Engineer: This site mixes greasy side chains with charged ones, across strands, loops and a bit of helix. How does an antibody cover such a surface without burying a charge that has no partner?

Analyst: That is the problem set by our target, a methyltransferase type 11 domain-containing protein from unclassified Nitrososphaerota. The structures here are computed rather than measured, as is every verdict on whether a mutation helps, harms or preserves binding.

Engineer: The target sequence is: MVKHWFHSYLLQHYSKNRSLVLDVGCAMRPYNDDYQCKYIGLDLPTRSYEGLKPDIFSDGSKLPFQDNIFDLLVSYAVIPYVKNVDKLLQEMHRVLKPKGIAVIIIMNLRGLALHPDTDFKNRYSSTRLNQKLEEHKFKSVIEKNIIAWFWSNYYNWTSVYAYAVVTPRK

The starting Fv, numbered sequentially along each chain, is: VH: EVQLVESGGGLVQPGGSLRLSCAASGFDIDDDLATWVRQAPGKGLEWVSYIYPIVNLAYYADSVKGRFTISRDNSKNTLYLQMNSLRAEDTAVYYCARTRKVSVKTLKEVWGQGTLVTVSS VL: DIQMTQSPSSLSASVGDRVTITCQASQDIYYSLNWYQQKPGKAPKLLIYDAKKLETGVPSRFSGSGSGTDFTFTISSLQPEDIATYYCQQRYGETYTFGQGTKVEIK

Co-folded model of the target and the binder:
Amino acid sequence: MVKHWFHSYLLQHYSKNRSLVLDVGCAMRPYNDDYQCKYIGLDLPTRSYEGLKPDIFSDGSKLPFQDNIFDLLVSYAVIPYVKNVDKLLQEMHRVLKPKGIAVIIIMNLRGLALHPDTDFKNRYSSTRLNQKLEEHKFKSVIEKNIIAWFWSNYYNWTSVYAYAVVTPRK
Amino acid sequence: EVQLVESGGGLVQPGGSLRLSCAASGFDIDDDLATWVRQAPGKGLEWVSYIYPIVNLAYYADSVKGRFTISRDNSKNTLYLQMNSLRAEDTAVYYCARTRKVSVKTLKEVWGQGTLVTVSS
Amino acid sequence: DIQMTQSPSSLSASVGDRVTITCQASQDIYYSLNWYQQKPGKAPKLLIYDAKKLETGVPSRFSGSGSGTDFTFTISSLQPEDIATYYCQQRYGETYTFGQGTKVEIK
Repeated sequence: MVKHWFHSYLLQHYSKNRSLVLDVGCAMRPYNDDYQCKYIGLDLPTRSYEGLKPDIFSDGSKLPFQDNIFDLLVSYAVIPYVKNVDKLLQEMHRVLKPKGIAVIIIMNLRGLALHPDTDFKNRYSSTRLNQKLEEHKFKSVIEKNIIAWFWSNYYNWTSVYAYAVVTPRK
Repeated sequence: EVQLVESGGGLVQPGGSLRLSCAASGFDIDDDLATWVRQAPGKGLEWVSYIYPIVNLAYYADSVKGRFTISRDNSKNTLYLQMNSLRAEDTAVYYCARTRKVSVKTLKEVWGQGTLVTVSS
Repeated sequence: DIQMTQSPSSLSASVGDRVTITCQASQDIYYSLNWYQQKPGKAPKLLIYDAKKLETGVPSRFSGSGSGTDFTFTISSLQPEDIATYYCQQRYGETYTFGQGTKVEIK
């Protein structure tokens, strides 16, 4: 799996001062070496993992963790495939610490259109993603250095992703 | 360098309790998935329990569910197996192991040398 | 619990022989199968993980193959130090069940 350099940078940046990250829908853990903190990878048990594999096999709508245990959550390319996004976001909110951060990266509508044969369950613009997160008691966290650096570099490459960096209202 | 040492085995009567310890050195017990495996005399290996210490998540074999509890004490870097309501069929050598974590490419699976538990009148 | 059926229960072979042990799971466990070696009075030693991957420091004469429900462990050229009992173990889901074991002896 080919890594996206900016996503690698984001994951390094947000994990740098954290203690424990949950990677929800980690697949073969393509960004495993980018995390700067203790890491738990979680995905469904239905795939052959030729590379690294999830630490825990579980459905994201029923996370097997206590409340308020992770100070970082990552959801990378997961939401378009999930049948029940509301339960996923409820569980993410539940297991995330009050001052914790969730980093959500998905293909936007343009990105999804590049894969016409894939049966995506959910299709979100950046606006709709943020609305959905707010419905589940998340609020945006904006770091201008990262946002400014992202826009100046990322638009030279592609405009196919939506990003959300959020914290729970608890 | 990396080492696990079991202790706490011994003779106990049916219905009794016993707590096994597994002391880790050369690594932090909280970083890895840890497991208990047992072997009755002359018999094969039987998985007993594992714990994901950092998230305090534990699973048990059906044969011990409800009677055994796996736990950890990070201040002592030690894994425990609390065994209650012991039965004759629980007689075995008990091993603890650090199960290979795929996220750490160079980390080998490490086993202790075992501690004998005998459940007999 | 996922049942693991290992075959044969024992075998005898000469030094240099190819030895094959099989393991069958009661359900699809994909590649989540390990192979262990245990010598008398010693703790088990991991040889093969994820069905076919060789653990660090394990001789290349040991190999594993298969996926799904049917798995094979092979010693390409049996050596005197390979006298041991071998176990498969599934690592899929919430339990980590072992096969019954295969005792390997030299003729």

Each round is compared with the parent, the best design so far. What does light Y92W in CDR-L3 do?

Analyst: It ranks better and becomes the parent. The starting design has no reliably predicted pose, whereas W92 settles against target P45 and F57. The larger ring probably offers these nonpolar residues more surface.

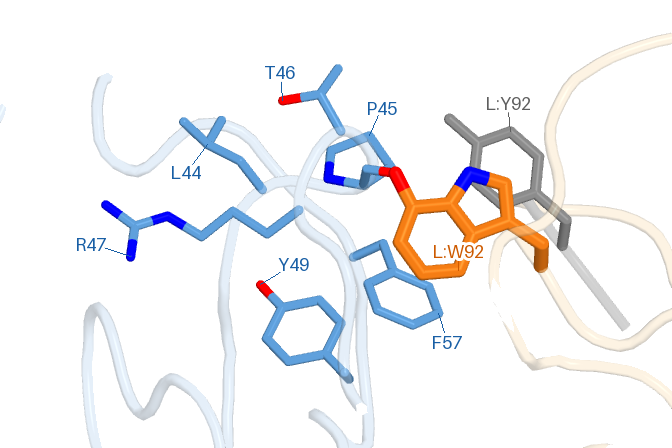
Light Y92W near target P45 and F57, with the old side chain gray, the new one orange and target residues blue. Each close-up shows one of several predicted models, with close polar atoms joined by dashes; the text follows the consensus of the predictions, so the two can differ.

Engineer: What about light K53L in CDR-L2?

Analyst: That is predicted to diminish binding, so the parent stands. The lysine only grazes target E50 and G51, and with leucine the pose is uncertain. A positive charge near E50 may help, though the contact is too slight to settle it.

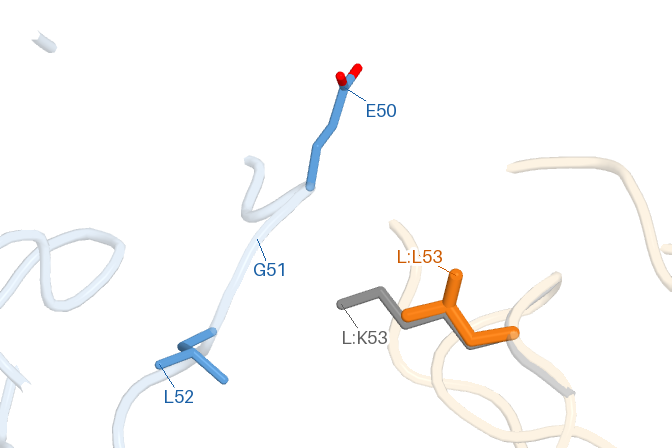
Light K53L, laid onto the parent's pose, near target E50 and G51.

Engineer: And heavy Y52R in CDR-H2?

Analyst: It ranks far worse. The tyrosine lies against target I40, D55 and I56, while arginine yields no dependable pose. Despite the nearby aspartate, a flexible, charged chain seems a poor substitute for a ring against two isoleucines.

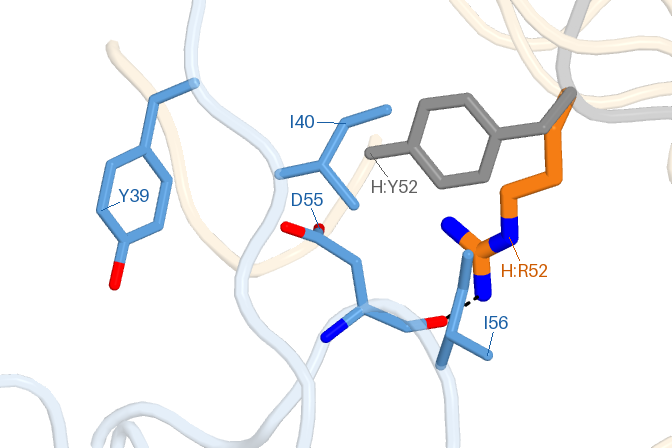
Heavy Y52R beside target I40, D55 and I56.

Engineer: How does heavy I54K, in the same loop, fare?

Analyst: It is predicted to impair binding severely. Isoleucine rests on target L20 and K38, and the variant cannot be placed with confidence. Lysine presumably spoils the nonpolar contact and brings a like charge toward K38.

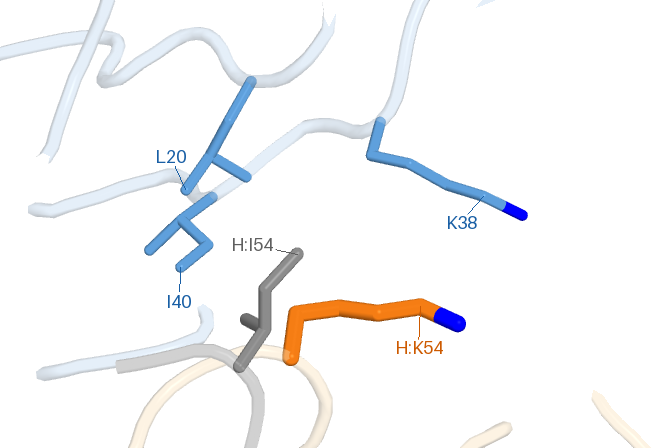
Heavy I54K near target L20 and K38.

Engineer: What happens with heavy V55W?

Analyst: It underperforms badly in silico. Valine nestles among target I40, F65, I69 and F70, and tryptophan leaves the pose unresolved. That hydrophobic cluster probably has room only for something compact.

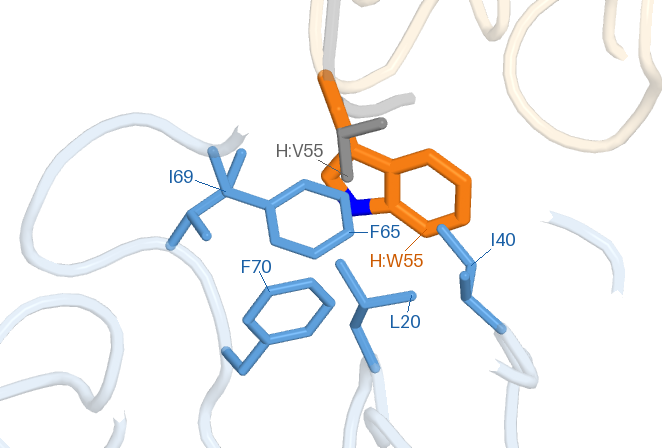
Heavy V55W, laid onto the parent's pose, among target I40, F65, I69 and F70.

Engineer: And heavy V55Y?

Analyst: This also ranks far worse. No clear pose replaces valine's fit in the cluster, which suggests that even a single ring with a hydroxyl is too much.

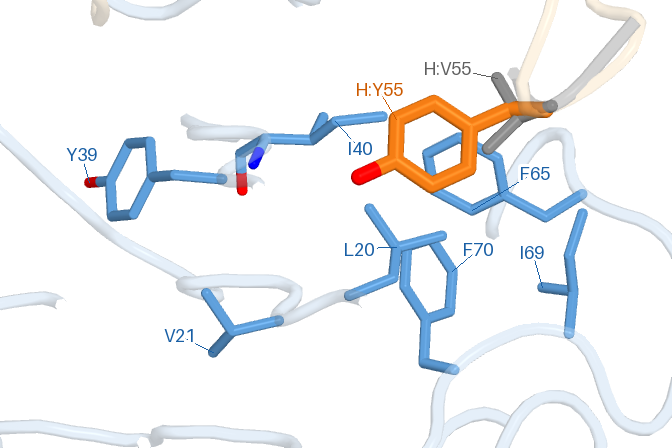
Heavy V55Y, laid onto the parent's pose, among target I40, F65, I69 and F70.

Engineer: What does light S32E in CDR-L1 do?

Analyst: It is predicted to be neutral and is not kept. Serine has no consistent contact, while glutamate forms a salt bridge with target K53 and touches F57. The cost of stripping water from the charge may cancel the gain.

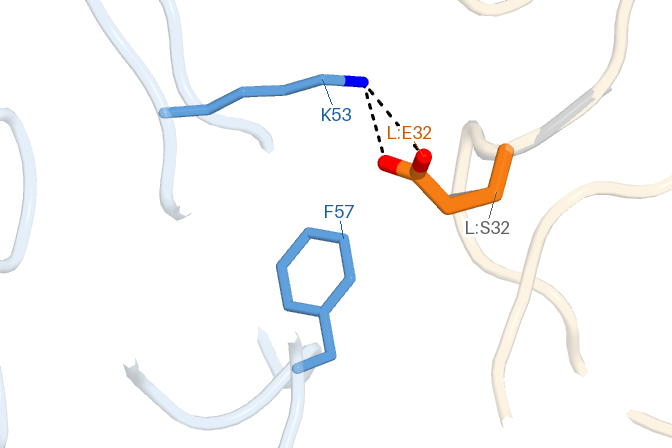
Light S32E near target K53 and F57, with the parent laid onto the new pose.

Engineer: How about heavy Y59H in CDR-H2?

Analyst: The mutation is predicted to be strongly deleterious. Tyrosine merely brushes target P64, yet with histidine the pose becomes unreliable. So small a contact does not explain the drop.

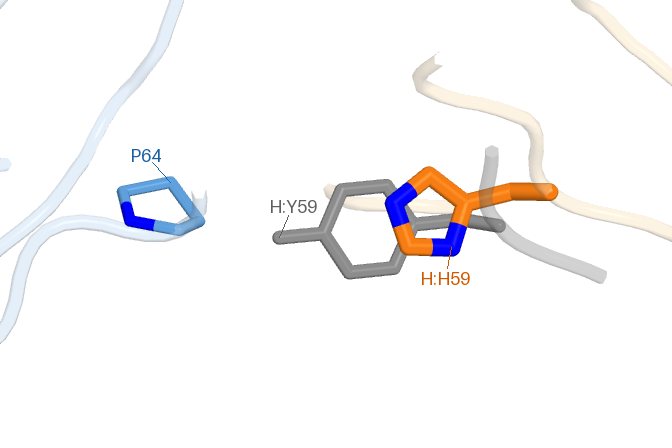
Heavy Y59H near target P64.

Engineer: And heavy L57V, also in CDR-H2?

Analyst: It is predicted to boost binding and gives us a new parent. Leucine contacts target I56 and P64, whereas valine contacts I56 and F65. Elsewhere, heavy Y52 gains a hydrogen bond to the backbone of target D55. Target K53 loses its salt bridge with light D50, but gains a hydrogen bond from the light R91 backbone and contact with light W92. The shorter side chain may let the whole interface reseat.

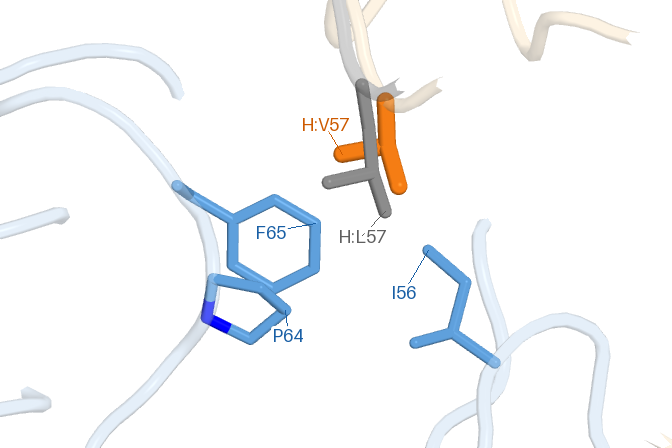
Heavy L57V beside target I56, P64 and F65.

Engineer: What about heavy S103G in CDR-H3?

Analyst: It outperforms the parent in silico and is carried forward. Serine only skims target R29 and N32, but glycine's backbone hydrogen-bonds to N32. The heavy V102 backbone now bonds to target R29, and heavy K101 gains a salt bridge with target D55, although it also nears R29's positive charge. Glycine's flexibility plausibly lets the loop fit more closely.

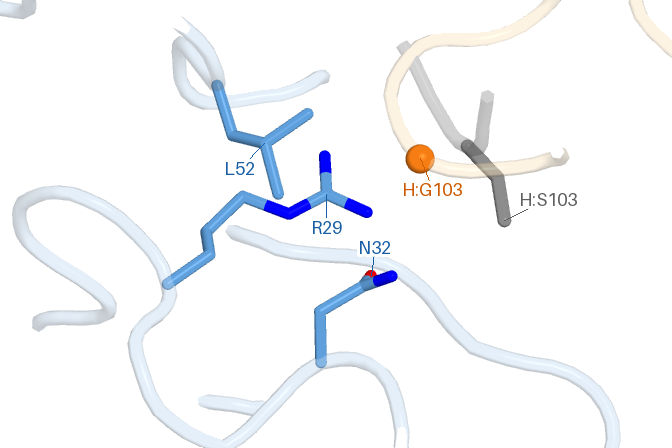
Heavy S103G near target R29, N32 and L52.

Engineer: And its neighbor, heavy V102P?

Analyst: It ranks about the same, so valine stays. Proline keeps the backbone hydrogen bond to target R29 and the packing on K53, but gives up packing on R29 and L52. Heavy Y52 gains a hydrogen bond to target D55. The backbone may matter more here than the side chain.

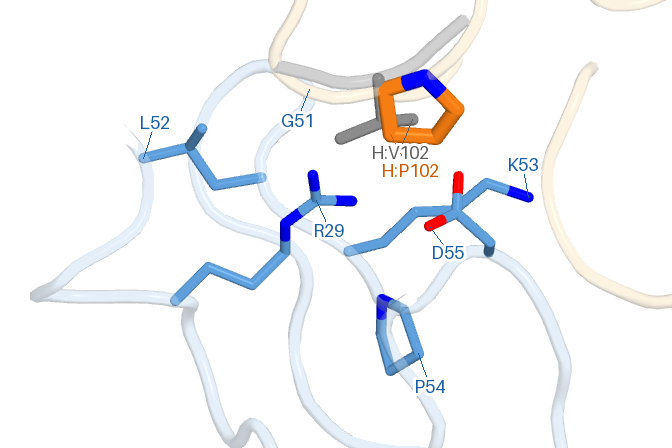
Heavy V102P near target R29, L52 and K53.

Engineer: What does heavy Y52V do?

Analyst: It is predicted to diminish binding sharply. Valine retains only target I56, losing tyrosine's packing on I40 and D55 and its hydrogen bond to the D55 backbone. The heavy G103 bond to target N32 also goes, as does the heavy K105 salt bridge with target D33. Hydrophobicity alone appears insufficient.

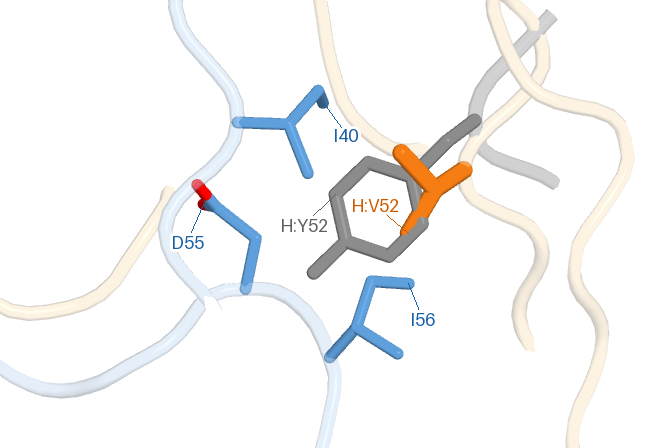
Heavy Y52V beside target I40, D55 and I56.

Engineer: And heavy Y52N?

Analyst: It ranks far below the parent, and no trustworthy pose emerges. Asparagine can hydrogen-bond but lacks tyrosine's reach and flat face. Taken with arginine and valine, this suggests the position needs the ring, perhaps with its hydroxyl.

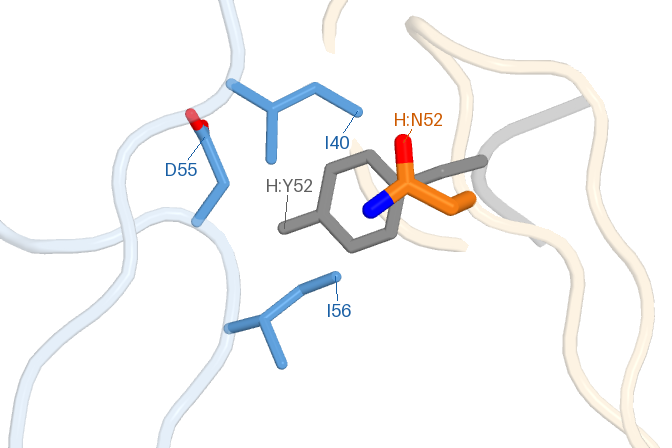
Heavy Y52N beside target I40, D55 and I56.

Engineer: How does heavy Y59K fare?

Analyst: Predicted binding is essentially unchanged, and the parent stays. Tyrosine now just grazes target I56, and lysine makes no lasting contact, so there seems little to lose.

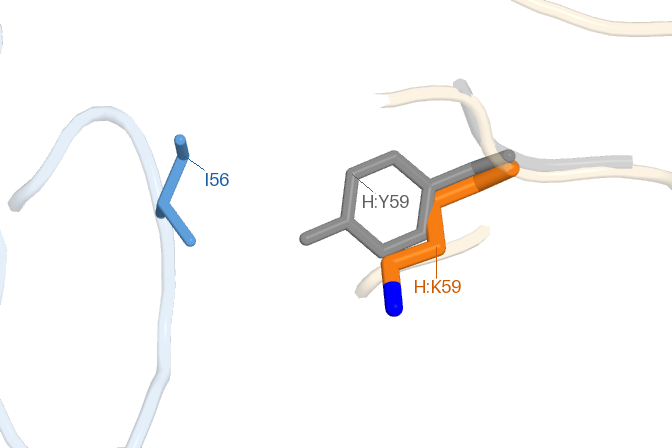
Heavy Y59K near target I56.

Engineer: And heavy Y59W?

Analyst: It is predicted to be neutral and is not adopted. Tryptophan rests on target I56 more fully than tyrosine, to no evident benefit. The position looks tolerant in this parent, while histidine's result in the earlier one remains unexplained.

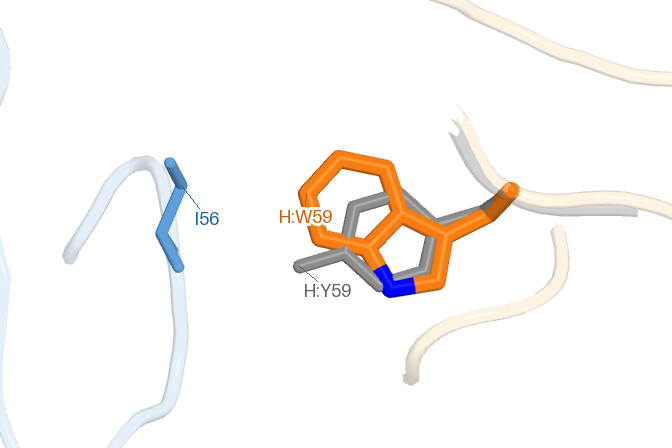
Heavy Y59W near target I56.

Engineer: What about heavy V55K?

Analyst: It is predicted to impair binding greatly. Valine's packing on target I40, F65, I69 and F70 gives way to an uncertain pose. Lysine is both longer and charged, so this again fits a tight, nonpolar pocket.

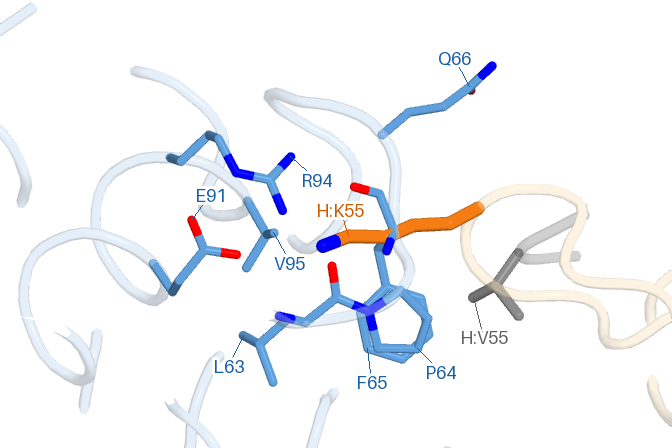
Heavy V55K, laid onto the parent's pose, near target P64 and F65.

Engineer: Which design is best overall?

Analyst: The one carrying light Y92W, heavy L57V and heavy S103G. It ranks far better than the start, and its interface is predicted with confidence.

Its sequence is: VH: EVQLVESGGGLVQPGGSLRLSCAASGFDIDDDLATWVRQAPGKGLEWVSYIYPIVNVAYYADSVKGRFTISRDNSKNTLYLQMNSLRAEDTAVYYCARTRKVGVKTLKEVWGQGTLVTVSS VL: DIQMTQSPSSLSASVGDRVTITCQASQDIYYSLNWYQQKPGKAPKLLIYDAKKLETGVPSRFSGSGSGTDFTFTISSLQPEDIATYYCQQRWGETYTFGQGTKVEIK

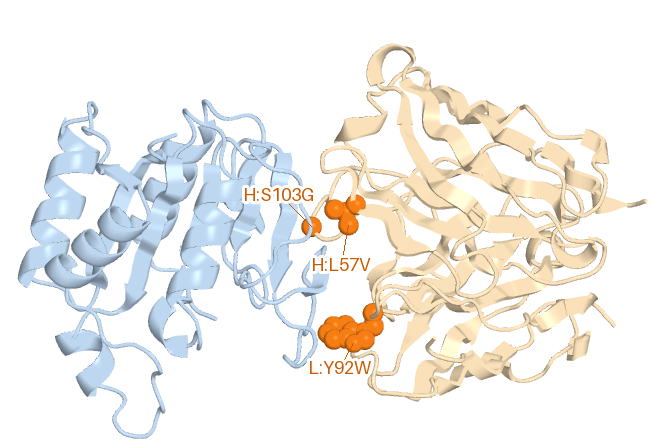
The final complex, with the target pale blue, the binder pale orange and the side chains that differ from the start as orange spheres.

Engineer: So what does this target want from a binder?

Analyst: The predictions favor a closely fitted hydrophobic CDR-H2. Heavy 52 wants tyrosine against target I40, D55 and I56, and heavy 54 a nonpolar side chain on target L20 and K38. Heavy 55 and 57 favor compact valines, the first among target I40, F65, I69 and F70, the second on I56 and F65. Light 92 favors tryptophan, on target P45 and K53, and glycine at heavy 103 accompanies CDR-H3 backbone bonds to target R29 and N32.

Around these, heavy D31, K101 and K105 form modelled salt bridges with target K38, D55 and D33 respectively, and light Y30 and Y31 rest on target S48 and E50, though none was varied. The predictions argue against positive charge at heavy 52, 54 or 55, large rings at heavy 55, short side chains at heavy 52, histidine at heavy 59 and leucine at light 53. An extra contact, as at light 32 or heavy 59, need not improve predicted binding.